# Mutations in an antibody Fv modelled against a betaproteobacterial transposase

The Fv covered a largely helical surface of a transposase from Betaproteobacteria, where exposed hydrophobic side chains lay beside a basic patch. All structures and binding effects came from computational models, not measurements.

Target: MDKEDARQQSLEQLHERRKQVVRLHKSDLGIIQIVELSGLSYPTVRNTIKLFEAGGWPAIKPAARGHQHGEG

Starting Fv: VH: QVQLVQSGGEVKKPGASVKVSCKASGYTSTRYVLSWVRQAPGQGLEWMGWIILKTGGTNYEQKFQGRVTMTTDTSTGTAYMELRSLTSDDTAVYYCARLQFTGSSYYDLIGMGVWGQGTTVTVSS VL: DIQLTQSPDSLAVSLGERATINCKSSQSVLDSYNGIYDLAWYQQKPGQPPKLLIYWASTRQSGVPDRFSGSGSGTDFTLTISSLQAEDVAVYYCQQVYDPPFTFGGGTKVDIK

Predicted starting complex, target first:
């Protein structure tokens, strides 16, 4: 129940949703449909796809807040 | 080039509903997304929401949540916007407009490049 | 939600002179991946739908005359008409297409002085 455990679960949940974005992208879906299906914001979906195209699966792992420009 | 053709103008009483159609010529894929935008007389443009033509998936601006329903008929390429519980503040021209994308995967949104001709809705008490 | 504030509300400019229209966003519209601003400009003449002029803050849509240019950085954006023509009398709107709702500025009416 502490903040650190909840934050870690949130980061893992975001990472899993970003992986789903990439799977949907690989299925050639339009970006607005990916936004609808993923529940993520349009900038998050767009940036996730661009990060993946630049650096593959490792690039879409979210970082801790305060030092990165990961969107959520 | 895609054309968007809207239904004709309507006069309504307060409390009624209106349903505007927007027919998209030129079939396309899941990337075909229409926005609805309205403009009250002498006023600016107000974004109402989008609809994905193929799936019917929607996103509504909060102001219209609960009063608006956007739908599609994929067999005809037609989108519909229904606004309920009309008041005189809903008097406006209602536009459909296509979200335009570019880039290698067509993921780069640039704006609304194709607009319908507009549908005037007048709500008079 | 991202609010866009346009200034001025209206301006009158002599034929052939420069018209300058400003748009300020309440928060960033920058695509952090490629450094492109998700900001568009539209022209609307009476009785007509809006027409897309500029996207990504500075890229002209096909068929738009070179007298129209867009610029900006941060949250401050400008549409410039370098030599106003009679057919440029219209209302101009900025719009952000970064994060829904895809809000518009309040508009700037441009007239011949």
């Amino acid at each position: 129940m502490d903040k650190e455990d909840a934050r870690q679960q949130s980061l893992e949940q975001l990472h899993e949703r970003r992986k789903q974005v990439v799977r949907l992208h690989k299925s050639d879906l339009g970006i607005i449909q990916i936004v609808e299906l993923s529940g993520l914001s349009y900038p998050t979906v767009r940036n996730t796809i661009k990060l993946f195209e630049a650096g593959g699966w490792p690039a879409i792992k979210p970082a801790a807040r305060g030092h990165q420009h990961g969107e959520g | 080039q895609v054309q968007l053709v809207q239904s004709g103008g309507e006069v309504k009483k307060p409390g009624a509903s209106v349903k505007v159609s927007c027919k998209a010529s030129g079939y396309t894929s899941t990337r075909y997304v229409l926005s609805w935008v309205r403009q009250a007389p002498g006023q600016g443009l107000e974004w109402m929401g989008w609809i994905i033509l193929k799936t019917g998936g929607t996103n509504y601006e909060q102001k219209f949540q609960g009063r608006v329903t956007m739908t599609t008929d994929t067999s005809t390429g037609t989108a519909y916007m229904e606004l309920r519980s009309l008041t005189s503040d809903d008097t406006a021209v209602y536009y459909c407009a296509r979200l335009q994308f570019t880039g290698s995967s067509y993921y780069d949104l640039i704006g609304m490049g194709v607009w319908g001709q507009g549908t005037t809705v007048t709500v008079s008490s | 939600d991202i609010q866009l504030t346009q200034s001025p509300d209206s301006l009158a400019v002599s034929l052939g002179e420069r018209a300058t229209i400003n748009c300020k966003s309440s928060q960033s519209v920058l695509d952090s991946y490629n450094g492109i601003y998700d900001l568009a400009w539209y022209q609307q003449k009476p009785g007509q739908p809006p027409k897309l002029l500029i996207y990504w803050a500075s890229t002209r849509q096909s068929g738009v005359p070179d007298r129209f240019s867009g610029s900006g950085s941060g949250t401050d954006f400008t549409l410039t008409i370098s030599s106003l023509q009679a057919e440029d009398v219209a209302v101009y709107y900025c719009q952000q297409v970064y994060d829904p709702p895809f809000t518009f500025g309040g508009g700037t009416k441009v007239d011949i002085k």

Numbering is sequential along each chain. Binder residues are marked VH or VL, and unmarked residues belong to the target. Initially, VH gathered around Ile31, Ile32 and Gln33, while aspartates from both chains paired with Arg46 and Lys50. Each candidate was compared with the reference, the best design up to that point.

## 1. VH Val33Phe

VH Val33Phe ranked far lower, and the starting design remained the reference. The CDR-H1 valine had packed against Ile32, whereas the mutant could not be placed reliably on the target. The aromatic ring was probably too bulky for this site.

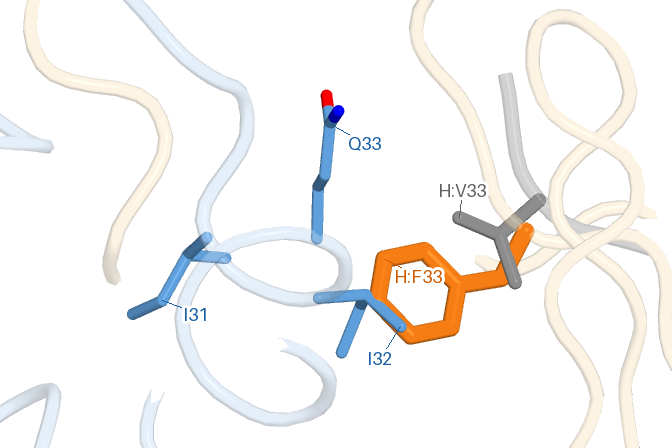
VH Val33Phe, overlaid on the earlier design's pose near Ile31, Ile32 and Gln33, with the old side chain gray, the new one orange and target residues blue. Each close-up shows one of several predicted models, with close polar atoms joined by dashes; a bond that most other predictions lack is treated as absent in the text.

## 2. VH Thr58Ala + VL Tyr33Ile

With VH Thr58Ala + VL Tyr33Ile, predicted binding was stronger, and this candidate became the reference. In CDR-L1, tyrosine had rested on Lys50 and Ala54, while isoleucine lay against Asn47, Lys50 and Leu51. VH position 58 only grazed Glu36 with either residue, and VH Ser105 gained a hydrogen bond to Glu53. The branched side chain may have fitted the helix better, although neither mutation was tested alone.

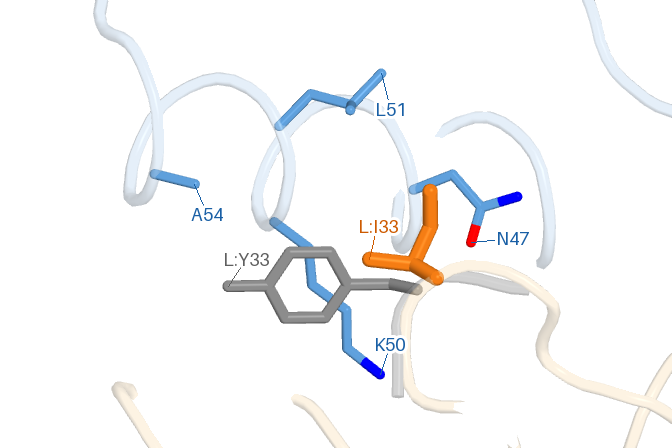
VL Tyr33Ile with Asn47, Lys50, Leu51 and Ala54.

## 3. VL Tyr98Lys

VL Tyr98Lys left the ranking essentially unchanged and was not retained. Packing between the CDR-L3 tyrosine and Pro43 gave way to a hydrogen bond from the lysine's backbone to Arg46, perhaps an even trade.

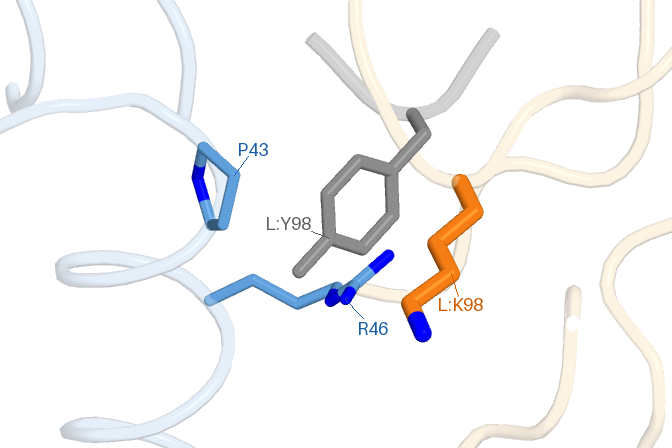
VL Tyr98Lys with Pro43 and Arg46.

## 4. VH Ser104Leu

Predicted binding was similar with VH Ser104Leu, so the reference stood. The CDR-H3 serine had only brushed Glu53, and leucine found no stable partner. Neighbouring VH Ser105 lost its hydrogen bond to Glu53, which suggested that this bond contributed little.

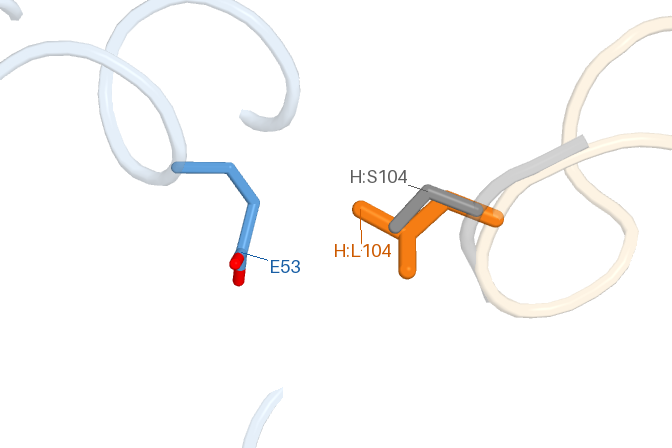
VH Ser104Leu with Glu53.

## 5. VH Arg31Tyr + VL Asp31Tyr

VH Arg31Tyr + VL Asp31Tyr was predicted to impair binding severely and was discarded. VH Arg31 had formed a salt bridge and a backbone-directed hydrogen bond with Asp28, and had touched Gly30. VL Asp31 had paired with Arg46 and Lys50. The mutant had no dependable pose, plausibly because large neutral rings replaced complementary charges at both sites.

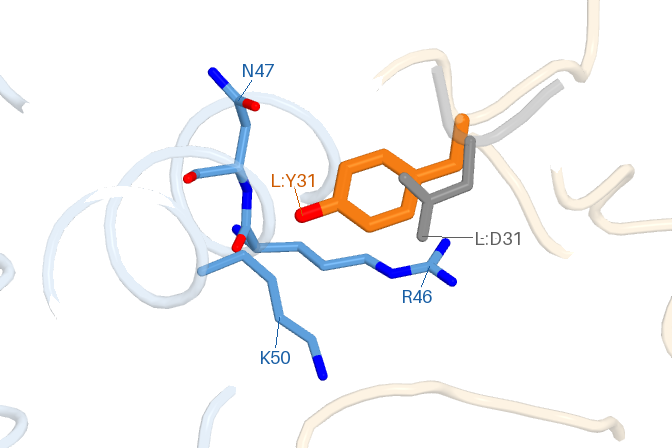
VL Asp31Tyr with Arg46, Asn47 and Lys50.

## 6. VH Thr30Ser

VH Thr30Ser ranked level with the reference and was not adopted. Serine preserved the CDR-H1 hydrogen bond to the Gly30 backbone but lost threonine's packing and hydrogen bond with Gln33. Those contacts appeared dispensable here.

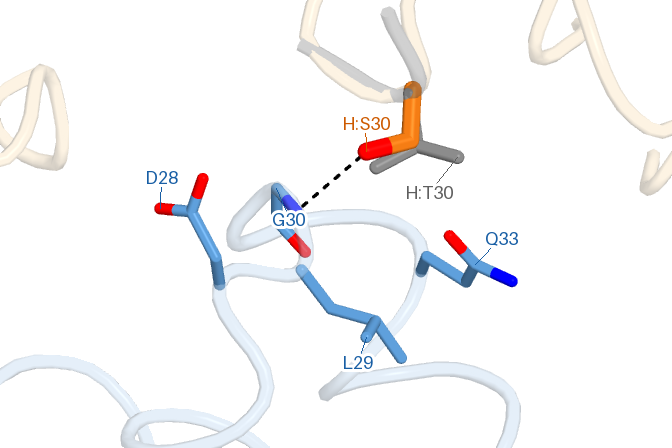
VH Thr30Ser with Asp28, Leu29, Gly30 and Gln33.

## 7. VH Val33Ile + VH Tyr107Phe

VH Val33Ile + VH Tyr107Phe ranked worse and was dropped. Isoleucine still met Ile32. In CDR-H3, tyrosine had packed against His25, Gly30, Ile31 and Ile49, and had hydrogen-bonded to His25, to the Leu29 backbone and, through its own backbone, to Tyr42. Phenylalanine lay against His25, Ile49 and Glu53 without these bonds.

VH Thr30 and VH Trp50 also lost hydrogen bonds, while VL Asp31 and VL Phe102 gained packing. The missing hydroxyl was a likely cause, but the larger residue at VH position 33 could also have shifted the interface.

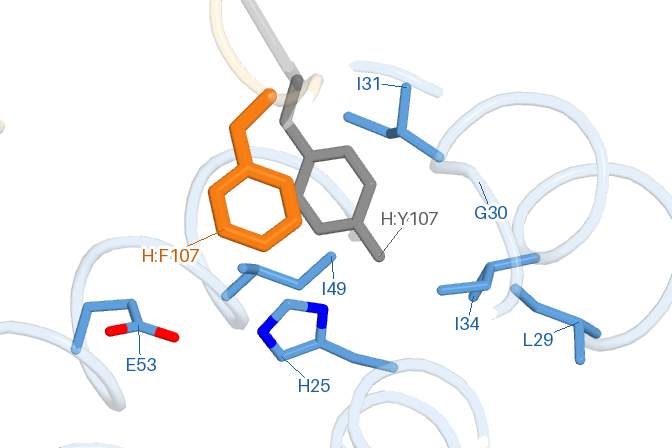
VH Tyr107Phe with His25, Leu29, Gly30, Ile31, Ile34, Ile49 and Glu53.

## 8. VH Arg31Lys + VL Ile33Val

VH Arg31Lys + VL Ile33Val made no appreciable difference to predicted binding, and neither mutation was kept. Lysine maintained the Asp28 salt bridge and Gly30 contact, though not the bond to the Asp28 backbone. Valine reached Asn47, Lys50 and Leu51, as isoleucine had. Conserving charge and branched hydrophobic shape seemed sufficient.

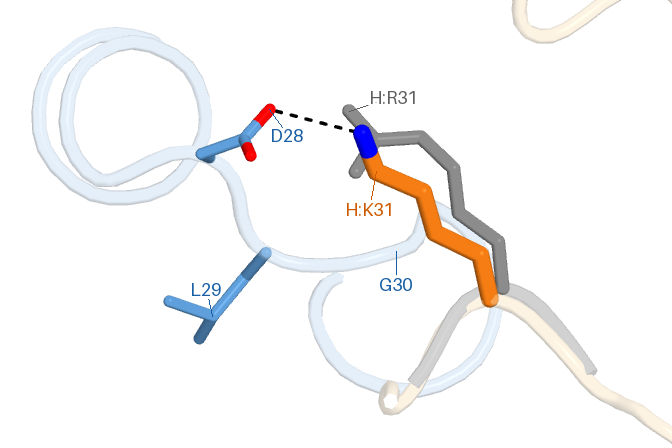
VH Arg31Lys with Asp28, Leu29 and Gly30.

## 9. VH Val33Arg + VH Tyr107Gln

Predicted binding was much weaker with VH Val33Arg + VH Tyr107Gln, which was rejected. No credible bound arrangement emerged. Arginine put a long, charged side chain where valine had met Ile32, and glutamine removed the ring that had covered Ile31 and Ile49. Either could have disrupted this hydrophobic region.

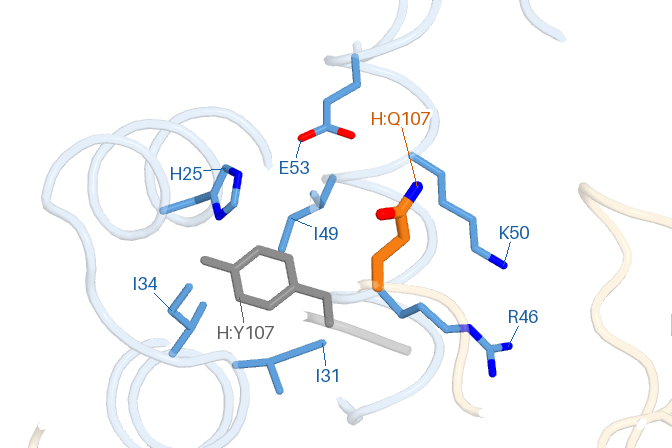
VH Tyr107Gln with His25, Ile31, Ile34, Arg46, Ile49, Lys50 and Glu53.

## 10. VL Asn34Asp

VL Asn34Asp was predicted to improve binding and became the reference. The CDR-L1 asparagine had already packed against Lys50, and aspartate kept that contact while adding a salt bridge. Because the two side chains are nearly the same shape, the added charge was the probable explanation.

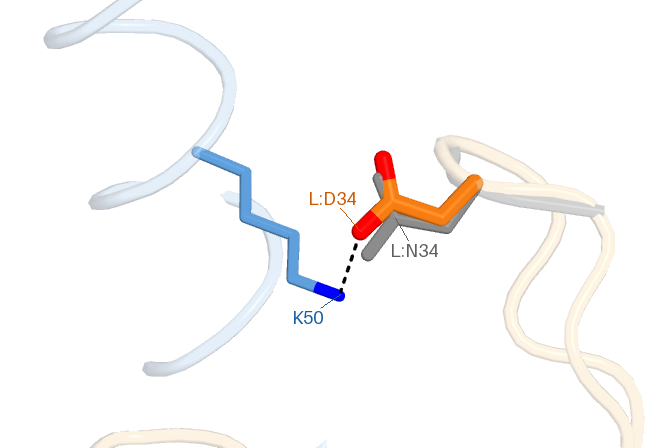
VL Asn34Asp with Lys50.

## 11. VH Thr28Ile + VL Asp99Leu

VH Thr28Ile + VL Asp99Leu ranked higher, and both mutations were carried forward. VH position 28 made no persistent target contact before or after. In CDR-L3, leucine packed on Pro43 as aspartate had, offering a more hydrophobic partner for the proline ring. VH Ser104 also gained a hydrogen bond to Glu53, and VH Arg31 packed against Gly30. The gain could not be assigned to either mutation.

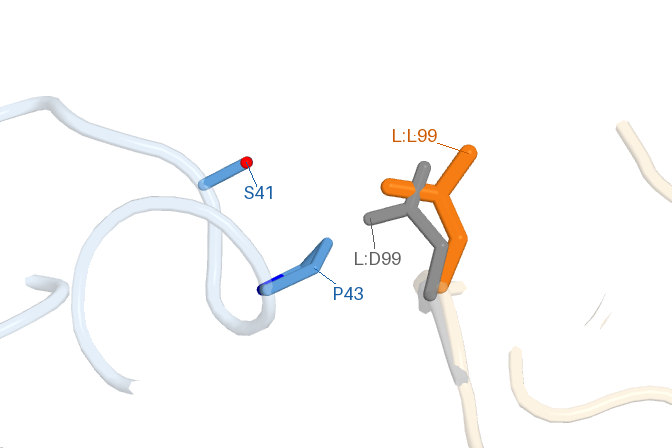
VL Asp99Leu with Ser41 and Pro43.

## 12. VH Gly57Lys + VL Asp31Gln

VH Gly57Lys + VL Asp31Gln ranked lower, leaving the reference in place. The CDR-H2 lysine packed against Glu36, which glycine had scarcely reached, but VH Trp50 lost contact with Val35. Glutamine touched and hydrogen-bonded to Arg46 but could not reproduce aspartate's salt bridges to Arg46 and Lys50. VL Asp34 took over from VL Asp38 in pairing with Arg46. Poorer charge matching may have contributed to the decline.

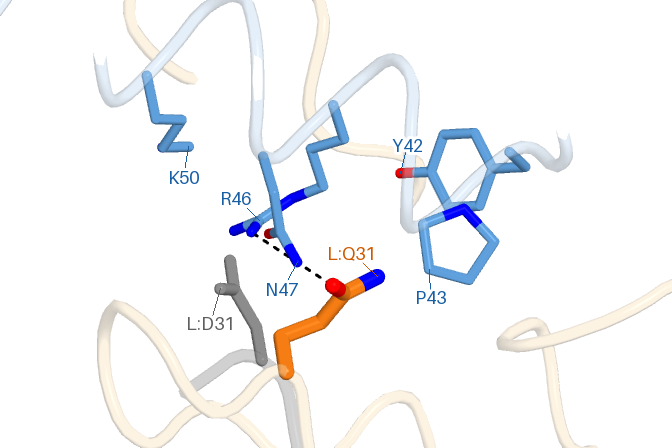
VL Asp31Gln with Tyr42, Pro43, Arg46, Asn47 and Lys50.

## 13. VH Tyr106Asp + VL Leu30Ile

VH Tyr106Asp + VL Leu30Ile ranked about equally with the reference and was set aside. Neither position, in CDR-H3 and CDR-L1 respectively, engaged the target consistently in either design. VL Ser32 gained a hydrogen bond to Asn47, while VH Ser104 lost its bond to Glu53.

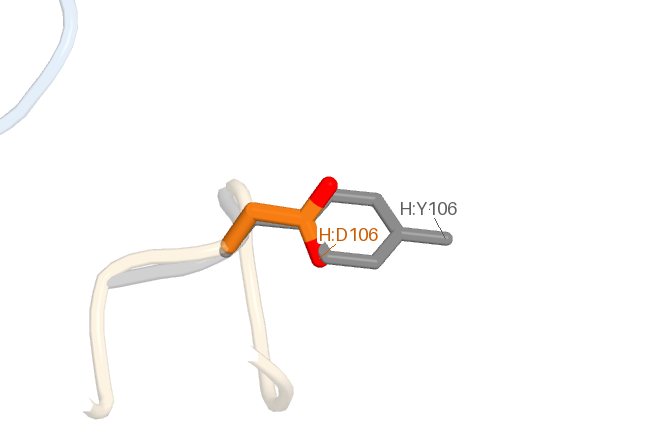
VH Tyr106Asp, with no target residue near enough to be drawn.

## 14. VH Arg31Lys + VH Tyr106Asp

For VH Arg31Lys + VH Tyr106Asp, predicted binding hardly moved, and the reference was retained. Lysine again gave up the bond to the Asp28 backbone but kept the salt bridge and Gly30 packing, consistent with charge mattering most there. VH position 106 still lacked a lasting contact.

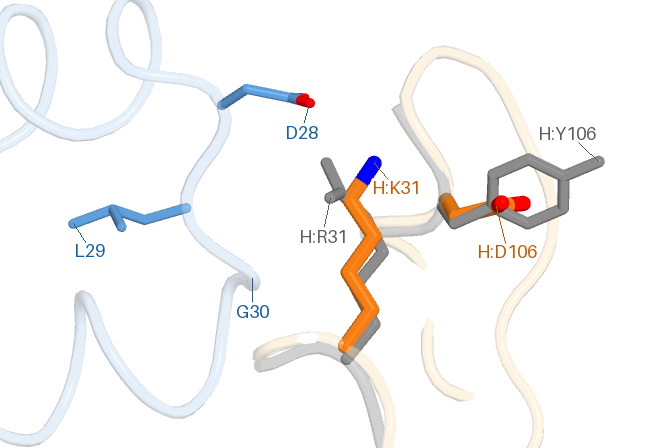
VH Arg31Lys + VH Tyr106Asp with Asp28, Leu29 and Gly30.

## 15. VH Ile52Pro + VL Asp31Leu

VH Ile52Pro + VL Asp31Leu ranked far worse and was not pursued. The CDR-H2 isoleucine had covered Ile32 and Gln33, but proline reached only Gln33. Leucine lay against Arg46 and Lys50 without balancing their charge.

VH Thr30 lost its Gly30 bond and Gln33 packing while gaining a backbone bond to Gln33. VH Trp50 lost its hydrogen bond to Glu36, and VH Lys54 settled against Leu29 and Gln33. Lost hydrophobic packing, lost salt bridges and proline's backbone constraint could all have contributed.

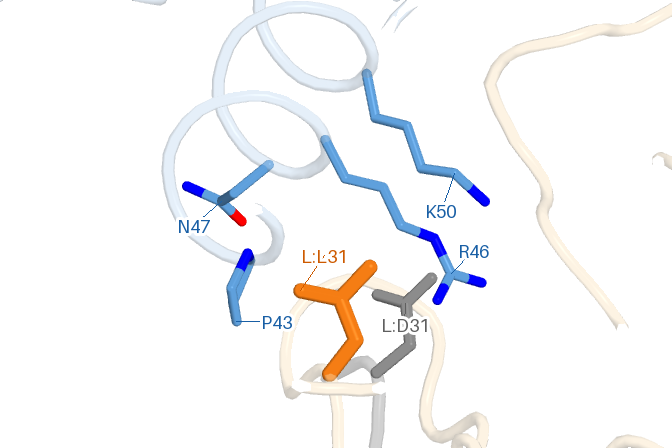
VL Asp31Leu with Pro43, Arg46, Asn47 and Lys50.

## 16. VH Tyr106Asp

VH Tyr106Asp alone ranked neither better nor worse, so the reference stayed. Neither side chain held a steady target contact, which probably explained why so large a chemical change was tolerated.

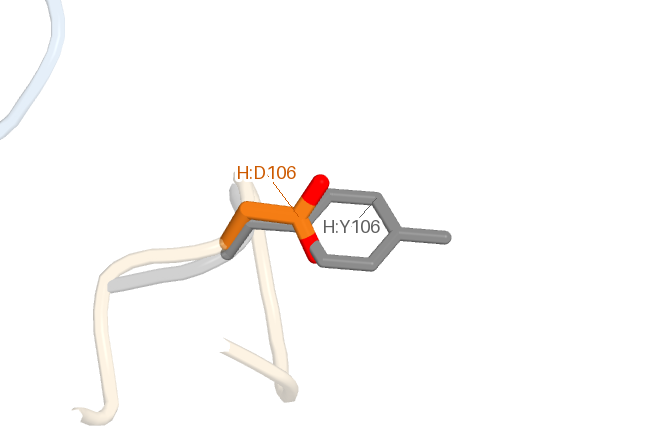
VH Tyr106Asp alone, with no target residue within drawing range.

## The resulting design and the target's preferences

Candidate 11 was the best design, carrying VH Thr28Ile + VH Thr58Ala + VL Tyr33Ile + VL Asn34Asp + VL Asp99Leu. It ranked far above the starting Fv, and its interface was predicted with moderate confidence.

Final Fv: VH: QVQLVQSGGEVKKPGASVKVSCKASGYISTRYVLSWVRQAPGQGLEWMGWIILKTGGANYEQKFQGRVTMTTDTSTGTAYMELRSLTSDDTAVYYCARLQFTGSSYYDLIGMGVWGQGTTVTVSS VL: DIQLTQSPDSLAVSLGERATINCKSSQSVLDSIDGIYDLAWYQQKPGQPPKLLIYWASTRQSGVPDRFSGSGSGTDFTLTISSLQAEDVAVYYCQQVYLPPFTFGGGTKVDIK

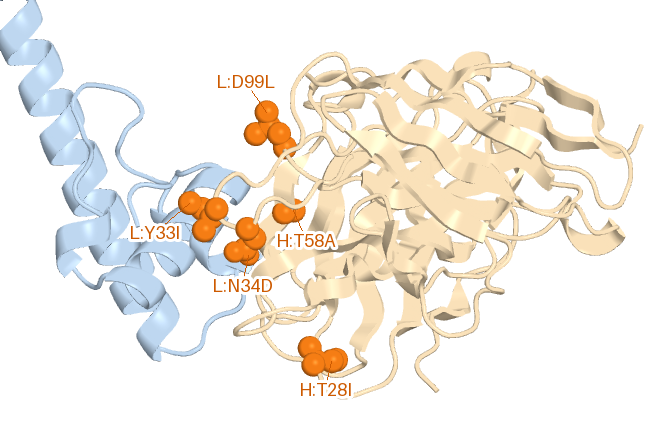
The whole final complex, with the target pale blue, the binder pale orange and side chains differing from the start as orange spheres.

The predictions favored close hydrophobic packing around Ile31 and Ile32, supplied by a compact VH Val33 together with VH Trp50, Ile52 and Phe101. VH Tyr107 added both a ring and a hydroxyl beside His25, and either arginine or lysine at VH position 31 matched Asp28.

At Arg46 and Lys50, the models favored aspartates at VL positions 31 and 34, alongside the unvaried VL Asp38 and VH Asp108. Isoleucine or valine suited VL position 33, and leucine at VL position 99 was compatible with Pro43. VH positions 104 and 106 tolerated the changes tried.

The predictions argued most directly against bulk at VH position 33. Candidates that neutralized VL Asp31, replaced VH Tyr107 or put proline at VH position 52 also ranked lower, although each of these changes was tested only with a second mutation.